# Side-chain substitutions in a nanobody against a head-tail adaptor protein

The starting design was a 121-residue nanobody that sat against strands and an adjoining proline-rich loop of its target, a head-tail adaptor protein from Hyphomicrobiales.

Target sequence: MTSILEGELAQTIADALTDADIPYDVTITRTVPGEPDPETPWIPGEPVVTNYACQGFTETFEADYISGGLVQANDLKVVILAPTLEITPSLTDTVTVRGQTYTIIRVMPDPALATIALQVRS

Starting design: QVQLVESGGGLVQAGGSLRLSCAASGFTFSSASGHWYRQAPGKEREWVAAISASSGTTHYADSVKGRFTISRDNAKNTVYLQMNSLKPEDTAVYYCNVLTFDSSRKLHNYWGQGTQVTVSA

The two are predicted to dock like this:
Amino acid sequence: MTSILEGELAQTIADALTDADIPYDVTITRTVPGEPDPETPWIPGEPVVTNYACQGFTETFEADYISGGLVQANDLKVVILAPTLEITPSLTDTVTVRGQTYTIIRVMPDPALATIALQVRS
Amino acid sequence: QVQLVESGGGLVQAGGSLRLSCAASGFTFSSASGHWYRQAPGKEREWVAAISASSGTTHYADSVKGRFTISRDNAKNTVYLQMNSLKPEDTAVYYCNVLTFDSSRKLHNYWGQGTQVTVSA
């Protein structure tokens, strides 16, 4: 009963978000060292930039978090629908949503809701 | 807040084996290339092995090919160096080194503090 109810609740939430023109496109951009020249393997190759498309939405942080010093007033929360993203975001990735690109300050997975919340900053 | 901690060094007789570990925090190895270097007394630090960020392709210095194997476990955020058929010439402090880009695509070069490997005749 409990696990079935939790799964149905998560699907119901995803369906409701879709009906309200949420979620929308989110892109996670990852840059890694490329393949090195075999003659100089200690020198990384050209940077490899990969974009990972996913779906999500933005929201603001609660006032208690801001007044408590946990987040800055202009930080944004990007909530990603975890099944739509094929990677786990890292602090060195960037996030683009609604044409704006942000750095990732903190990654907050929520397996019960199948989301990954990102604290981001421009 | 990036930290690299090497372990697994020690004293071993020639022909023996050791496995070095480099545990990382503050970044994810799946987005970084891993390297091992070593420095023997009175010598310059030399590169030993590399494992690439995306493909896991490995590279080795000629002096260790066939004897050493670099690997990583991304779930444990750890890079390993398996050292077999050790020789007294392998005696050195072994350093973990990682190369990663930050969110501004600036390359960062991080080093551990080293772990001693001593191979007796």

All structures and binding changes were predicted computationally, and none was confirmed by measurement. Numbering is sequential along each chain and follows no antibody scheme.

The binder's CDR1 and CDR3 lay along the target strand from Arg30 to Pro33, while CDR2 hydrogen-bonded to target Glu35. Binder His35, Trp47 and His59 met the loop around target Pro41 and Trp42.

## 1. Leu99Ile

Binder Leu99, in CDR3, rested against target Pro44. Relative to the starting design, Leu99Ile was predicted to give an equivalent binder and was not retained. Isoleucine kept the contact, suggesting that side-chain branching mattered little here, and binder His59 additionally reached target Pro38.

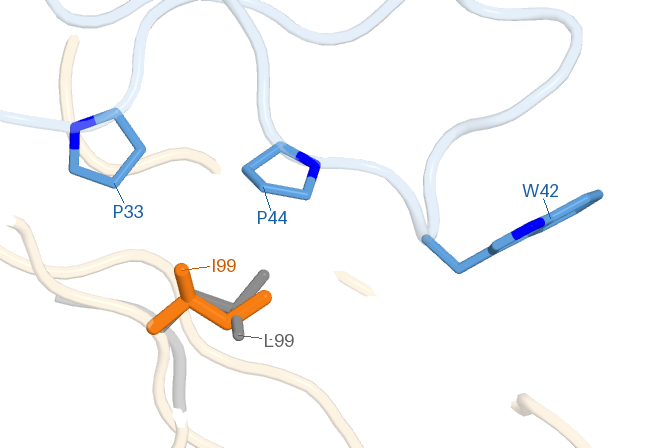
Leu99Ile, with the old side chain in gray, the new one in orange, and target Pro33, Trp42 and Pro44 in blue. Each close-up shows one of several predicted models, with close polar atoms joined by dashes; the text goes by what most predictions agree on, which may be fewer bonds.

## 2. Thr57Ser

Binder Thr57, in CDR2, hydrogen-bonded to target Glu35. With Thr57Ser in place, the binder matched the running best in the predictions, and threonine stayed. Serine made the same bond, so the threonine methyl group appeared dispensable.

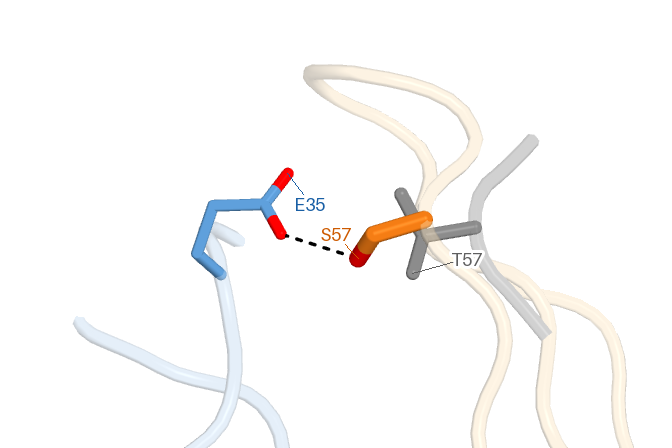
Thr57Ser beside target Glu35.

## 3. Ser52Thr

Binder Ser52 was another CDR2 hydrogen-bond partner of target Glu35. Once Ser52Thr was introduced, the design was predicted to bind as before and was set aside. Threonine preserved the bond and touched target Pro36, while binder His59 gained a bond to Glu35. These additions brought no evident benefit.

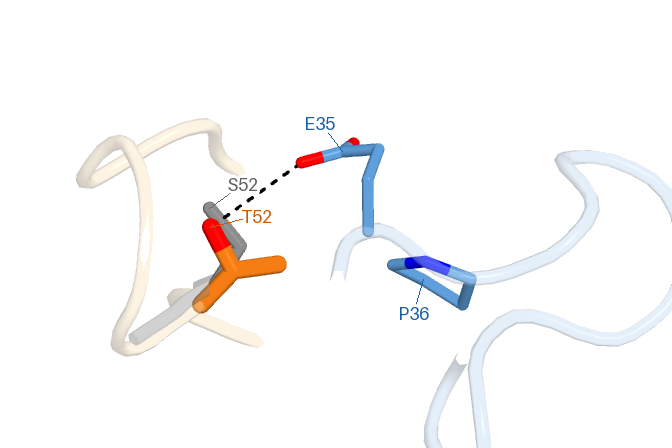
Ser52Thr with target Glu35 and Pro36.

## 4. Ser33Trp

Binder Ser33, in CDR1, lay against target Pro33. The predicted affinity conferred by Ser33Trp trailed that of the running best by a wide margin. The design could not be placed reliably on the target, possibly because the indole ring needed far more room than serine had occupied.

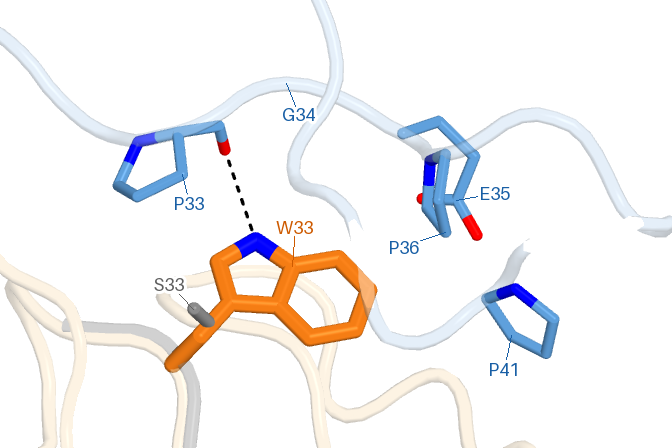
Ser33Trp with target Pro33 to Pro36 and Pro41.

## 5. Ser54Asn

Binder Ser54, in CDR2, only grazed target Val32 and Glu35. Carrying Ser54Asn, the binder was expected to be no different from the running best, which stood. Asparagine brushed Val32 alone, consistent with a tolerant position at the interface rim.

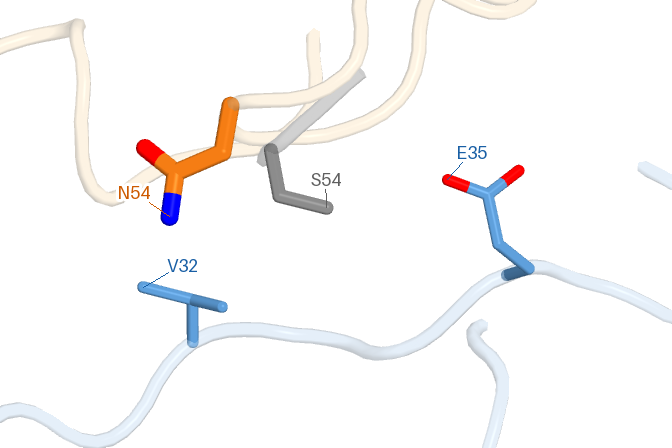
Ser54Asn near target Val32 and Glu35.

## 6. Ser55Ala

Binder Ser55, in CDR2, formed a hydrogen bond with target Glu35. Relative to the running best, Ser55Ala gave an equivalent binder in the model and was not kept. Alanine lay against Glu35 and bonded to it through the backbone, which may explain why the hydroxyl was not missed.

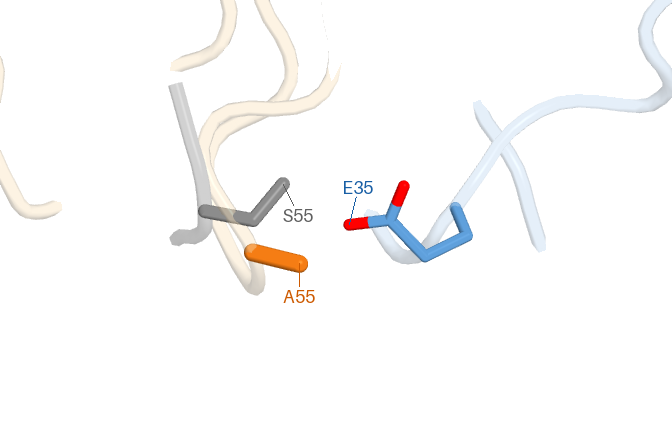
Ser55Ala beside target Glu35.

## 7. Ala50Pro

Binder Ala50, at the start of CDR2, made marginal contact with target Pro41. With Ala50Pro in place, the binder was predicted to underperform the running best severely. No dependable binding geometry emerged. Proline lacks a backbone amide hydrogen and may have distorted the strand supporting CDR2.

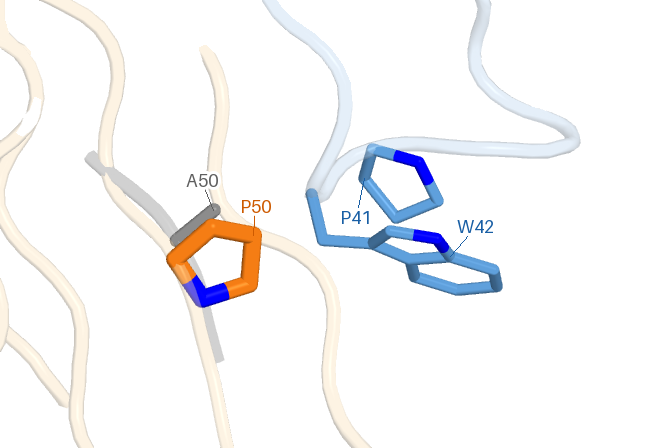
Ala50Pro with target Pro41 and Trp42.

## 8. Ala50Asp

The same binder alanine, close to target Pro41, was next replaced by aspartate. Once Ala50Asp was introduced, the design was predicted to bind far more loosely than the running best. Its placement was uncertain, but burying a charge near target Pro41 and Trp42 would plausibly be costly. Both substitutions suggested a need for a small, neutral residue compatible with a strand.

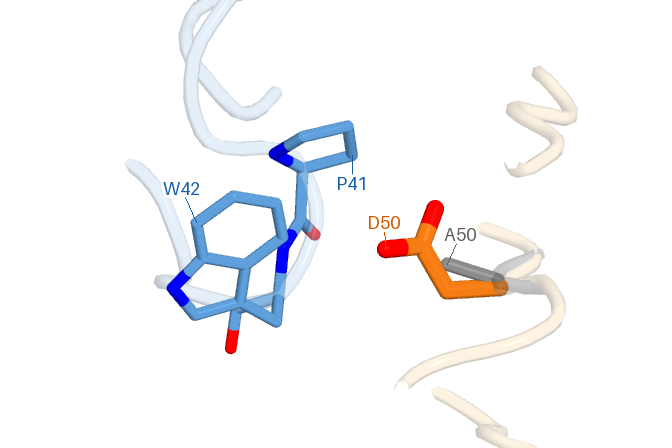
Ala50Asp, superposed on the earlier design's pose, with target Pro41 and Trp42.

## 9. Ser31Leu

Binder Ser31, in CDR1, contacted target Arg30. The computed affinity conferred by Ser31Leu exceeded that of the running best, and the substitution was carried forward. Leucine kept Arg30 and also reached target Val32, although binder Ser33 lost contact with target Pro33. Covering the valine and the aliphatic part of the arginine probably supplied the gain.

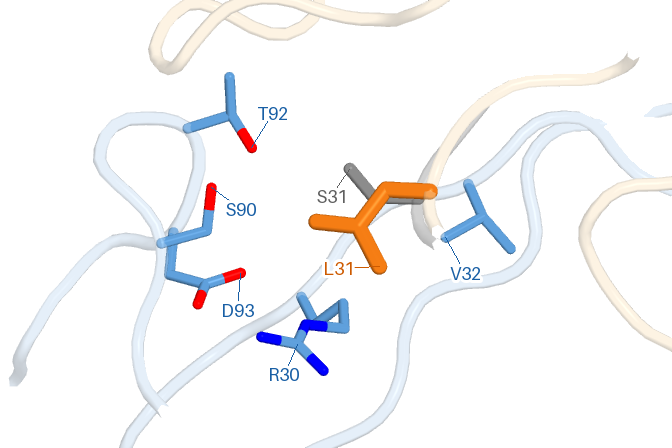
Ser31Leu with target Arg30, Val32, Ser90, Thr92 and Asp93.

## 10. Ala53Trp

Binder Ala53, in CDR2, sat against target Val32. Carrying Ala53Trp, the design was expected to be a much weaker binder than the running best. Its contacts could not be assigned with confidence, but a space suited to a methyl group probably could not hold tryptophan.

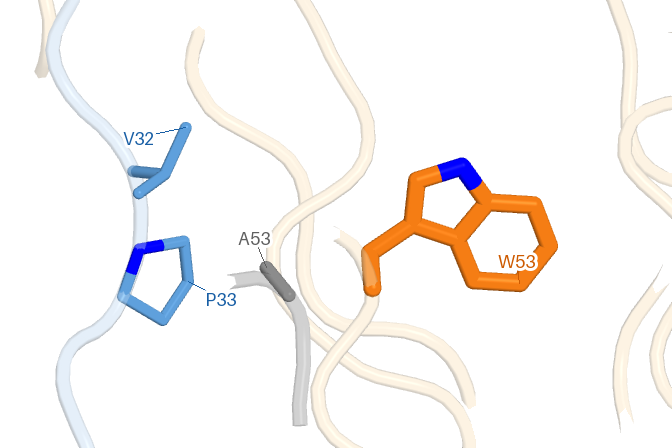
Ala53Trp, superposed on the earlier design's pose, with target Val32 and Pro33.

## 11. Leu31Tyr

Binder Leu31 spanned target Arg30 and Val32. Relative to the running best, Leu31Tyr was predicted to give a poorer binder. Tyrosine retained Arg30 but exchanged Val32 for target Ser90 and Thr92, and binder Arg105 lost its hydrogen bond to target Thr31. The new polar neighbours apparently did not compensate for these losses.

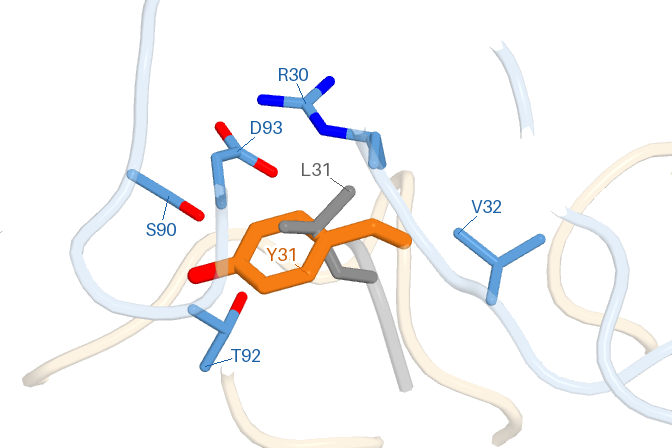
Leu31Tyr with target Arg30, Val32, Ser90 and Thr92.

## 12. Phe101Leu

Binder Phe101, in CDR3, nestled among target Thr31, Val32, Pro33 and Pro47. With Phe101Leu in place, the binder fell far below the running best in the predictions. Leucine touched the same residues, so the contacts alone did not explain the loss. A flat aromatic face may have fitted the prolines more closely.

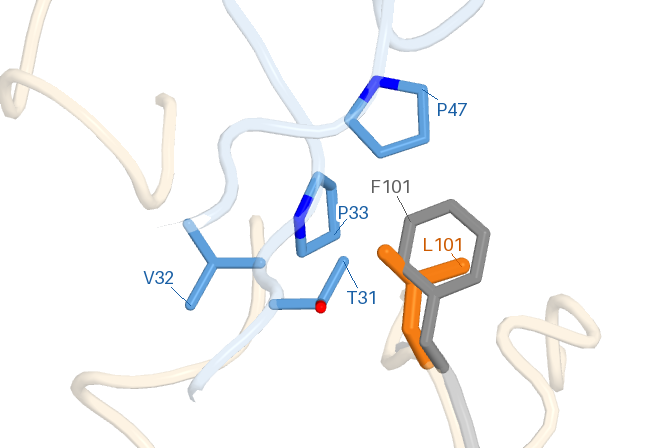
Phe101Leu with target Thr31, Val32, Pro33 and Pro47.

## 13. Leu31Phe

Binder Leu31, against target Arg30 and Val32, was changed to phenylalanine. Once Leu31Phe was introduced, the design was predicted to bind more loosely than the running best. The ring kept both contacts and added target Ser90, but binder Ser103 left target Thr103, and binder Arg105 lost its bond to target Thr31. As with tyrosine, aromatic bulk here may have unsettled CDR3.

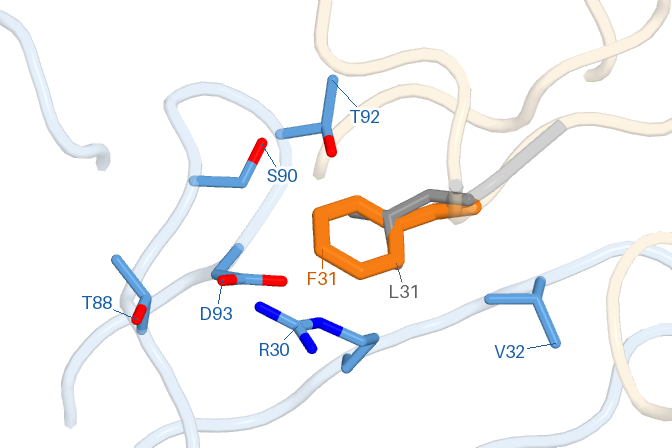
Leu31Phe with target Arg30, Val32, Thr88, Ser90 and Thr92.

## 14. Thr100Gln

Binder Thr100, in CDR3, lightly touched target Pro33. The predicted affinity conferred by Thr100Gln exceeded that of the running best, and it was retained alongside Ser31Leu. Glutamine only skimmed target Pro33 and Thr92, while binder Ser103 lost contact with target Thr103. These contacts offered no clear reason for the gain.

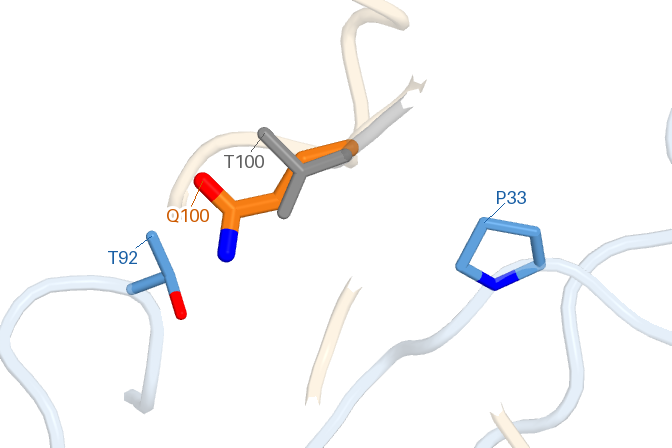
Thr100Gln near target Pro33 and Thr92.

## 15. Leu107Phe

Binder Leu107, in CDR3, just reached target Pro44. Carrying Leu107Phe, the design was expected to bind much more weakly than the running best. Phenylalanine settled against Pro44 and binder Ser103 regained target Thr103, but binder Arg105 no longer lay against target Thr31 and Val49. The larger ring may have improved local packing at the expense of the loop's overall fit.

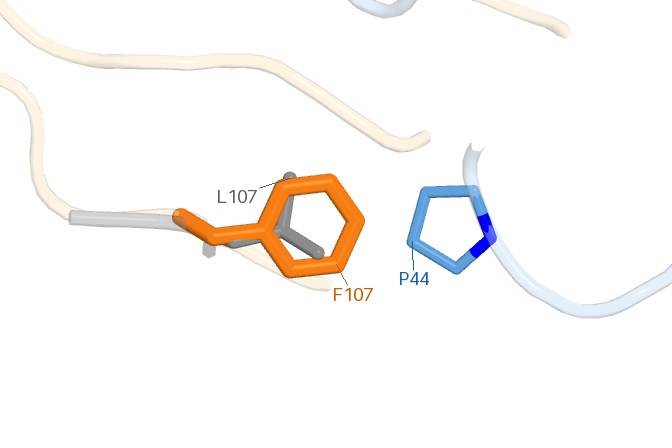
Leu107Phe beside target Pro44.

## 16. Leu31Asn

Binder Leu31 still covered target Arg30 and Val32. Relative to the running best, Leu31Asn gave a poorer binder in the model. Asparagine hydrogen-bonded to target Arg30 and Ser90 but lost Val32. Such bonds compete with water and probably did not repay the lost nonpolar packing.

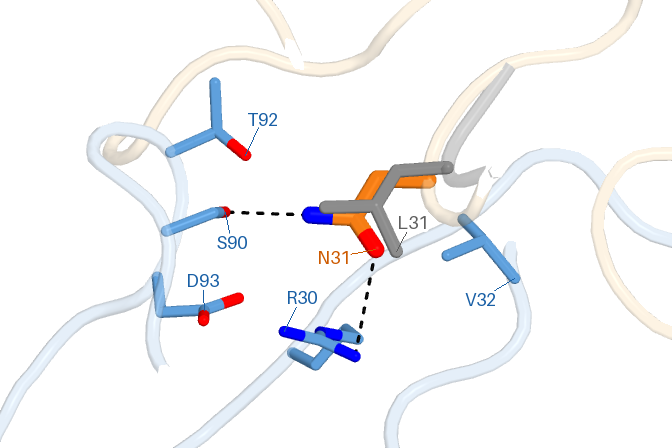
Leu31Asn with target Arg30, Val32 and Ser90.

## 17. Ser54His

In the running best, binder Ser54 now hydrogen-bonded to target Glu35. With Ser54His in place, the binder was predicted to match the running best, and serine stayed. Histidine gave up the bond and made only glancing contact with target Val32, Pro33 and Glu35. The glutamate's other CDR2 partners presumably sufficed.

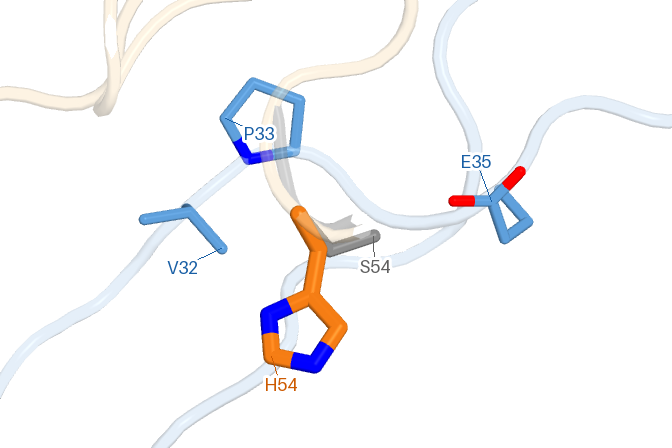
Ser54His near target Val32, Pro33 and Glu35.

## 18. Leu99Asn

Binder Leu99 remained against target Pro44. Once Leu99Asn was introduced, the design was predicted to bind more tightly and became the running best. Asparagine touched Pro44 just as leucine and isoleucine had, leaving the gain unexplained by contacts. A smaller, polar side chain may have suited the base of CDR3.

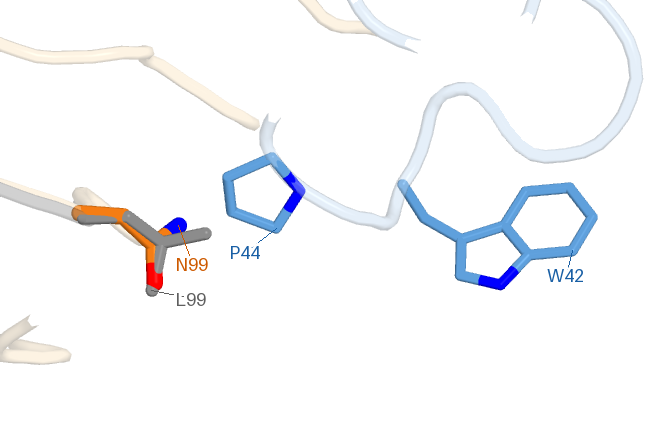
Leu99Asn with target Trp42 and Pro44.

## The final design and the target's preferences

The best design overall combined Ser31Leu, Leu99Asn and Thr100Gln. It was predicted to bind far better than the starting design, and its interface was modelled with moderate confidence.

Final design: QVQLVESGGGLVQAGGSLRLSCAASGFTFSLASGHWYRQAPGKEREWVAAISASSGTTHYADSVKGRFTISRDNAKNTVYLQMNSLKPEDTAVYYCNVNQFDSSRKLHNYWGQGTQVTVSA

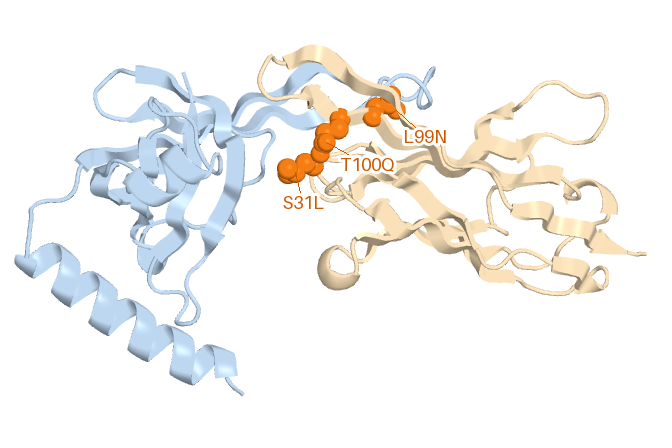
The whole final complex, with the target in pale blue, the binder in pale orange and the side chains that differ from the start as orange spheres.

Along the target's Arg30 to Pro33 strand, the predictions favored a medium-sized aliphatic residue at binder position 31 and an aromatic ring at 101, with binder Arg105 held against target Thr31 and Val49. They also favored amide side chains at binder positions 99 and 100, for less evident reasons. Binder His35 and Trp47 continued to cover target Trp42, although neither they nor Arg105 were varied.

Target Glu35 was held by binder Ser52, Ser54, Ser55 and Thr57, a polar cluster that tolerated each single substitution tried without gaining from any. Elsewhere in the binder, the predictions argued for keeping positions 33, 50 and 53 small. They disfavored tryptophan at 33 or 53, proline or aspartate at 50, leucine at 101, phenylalanine at 107, and aromatic or small polar residues at 31.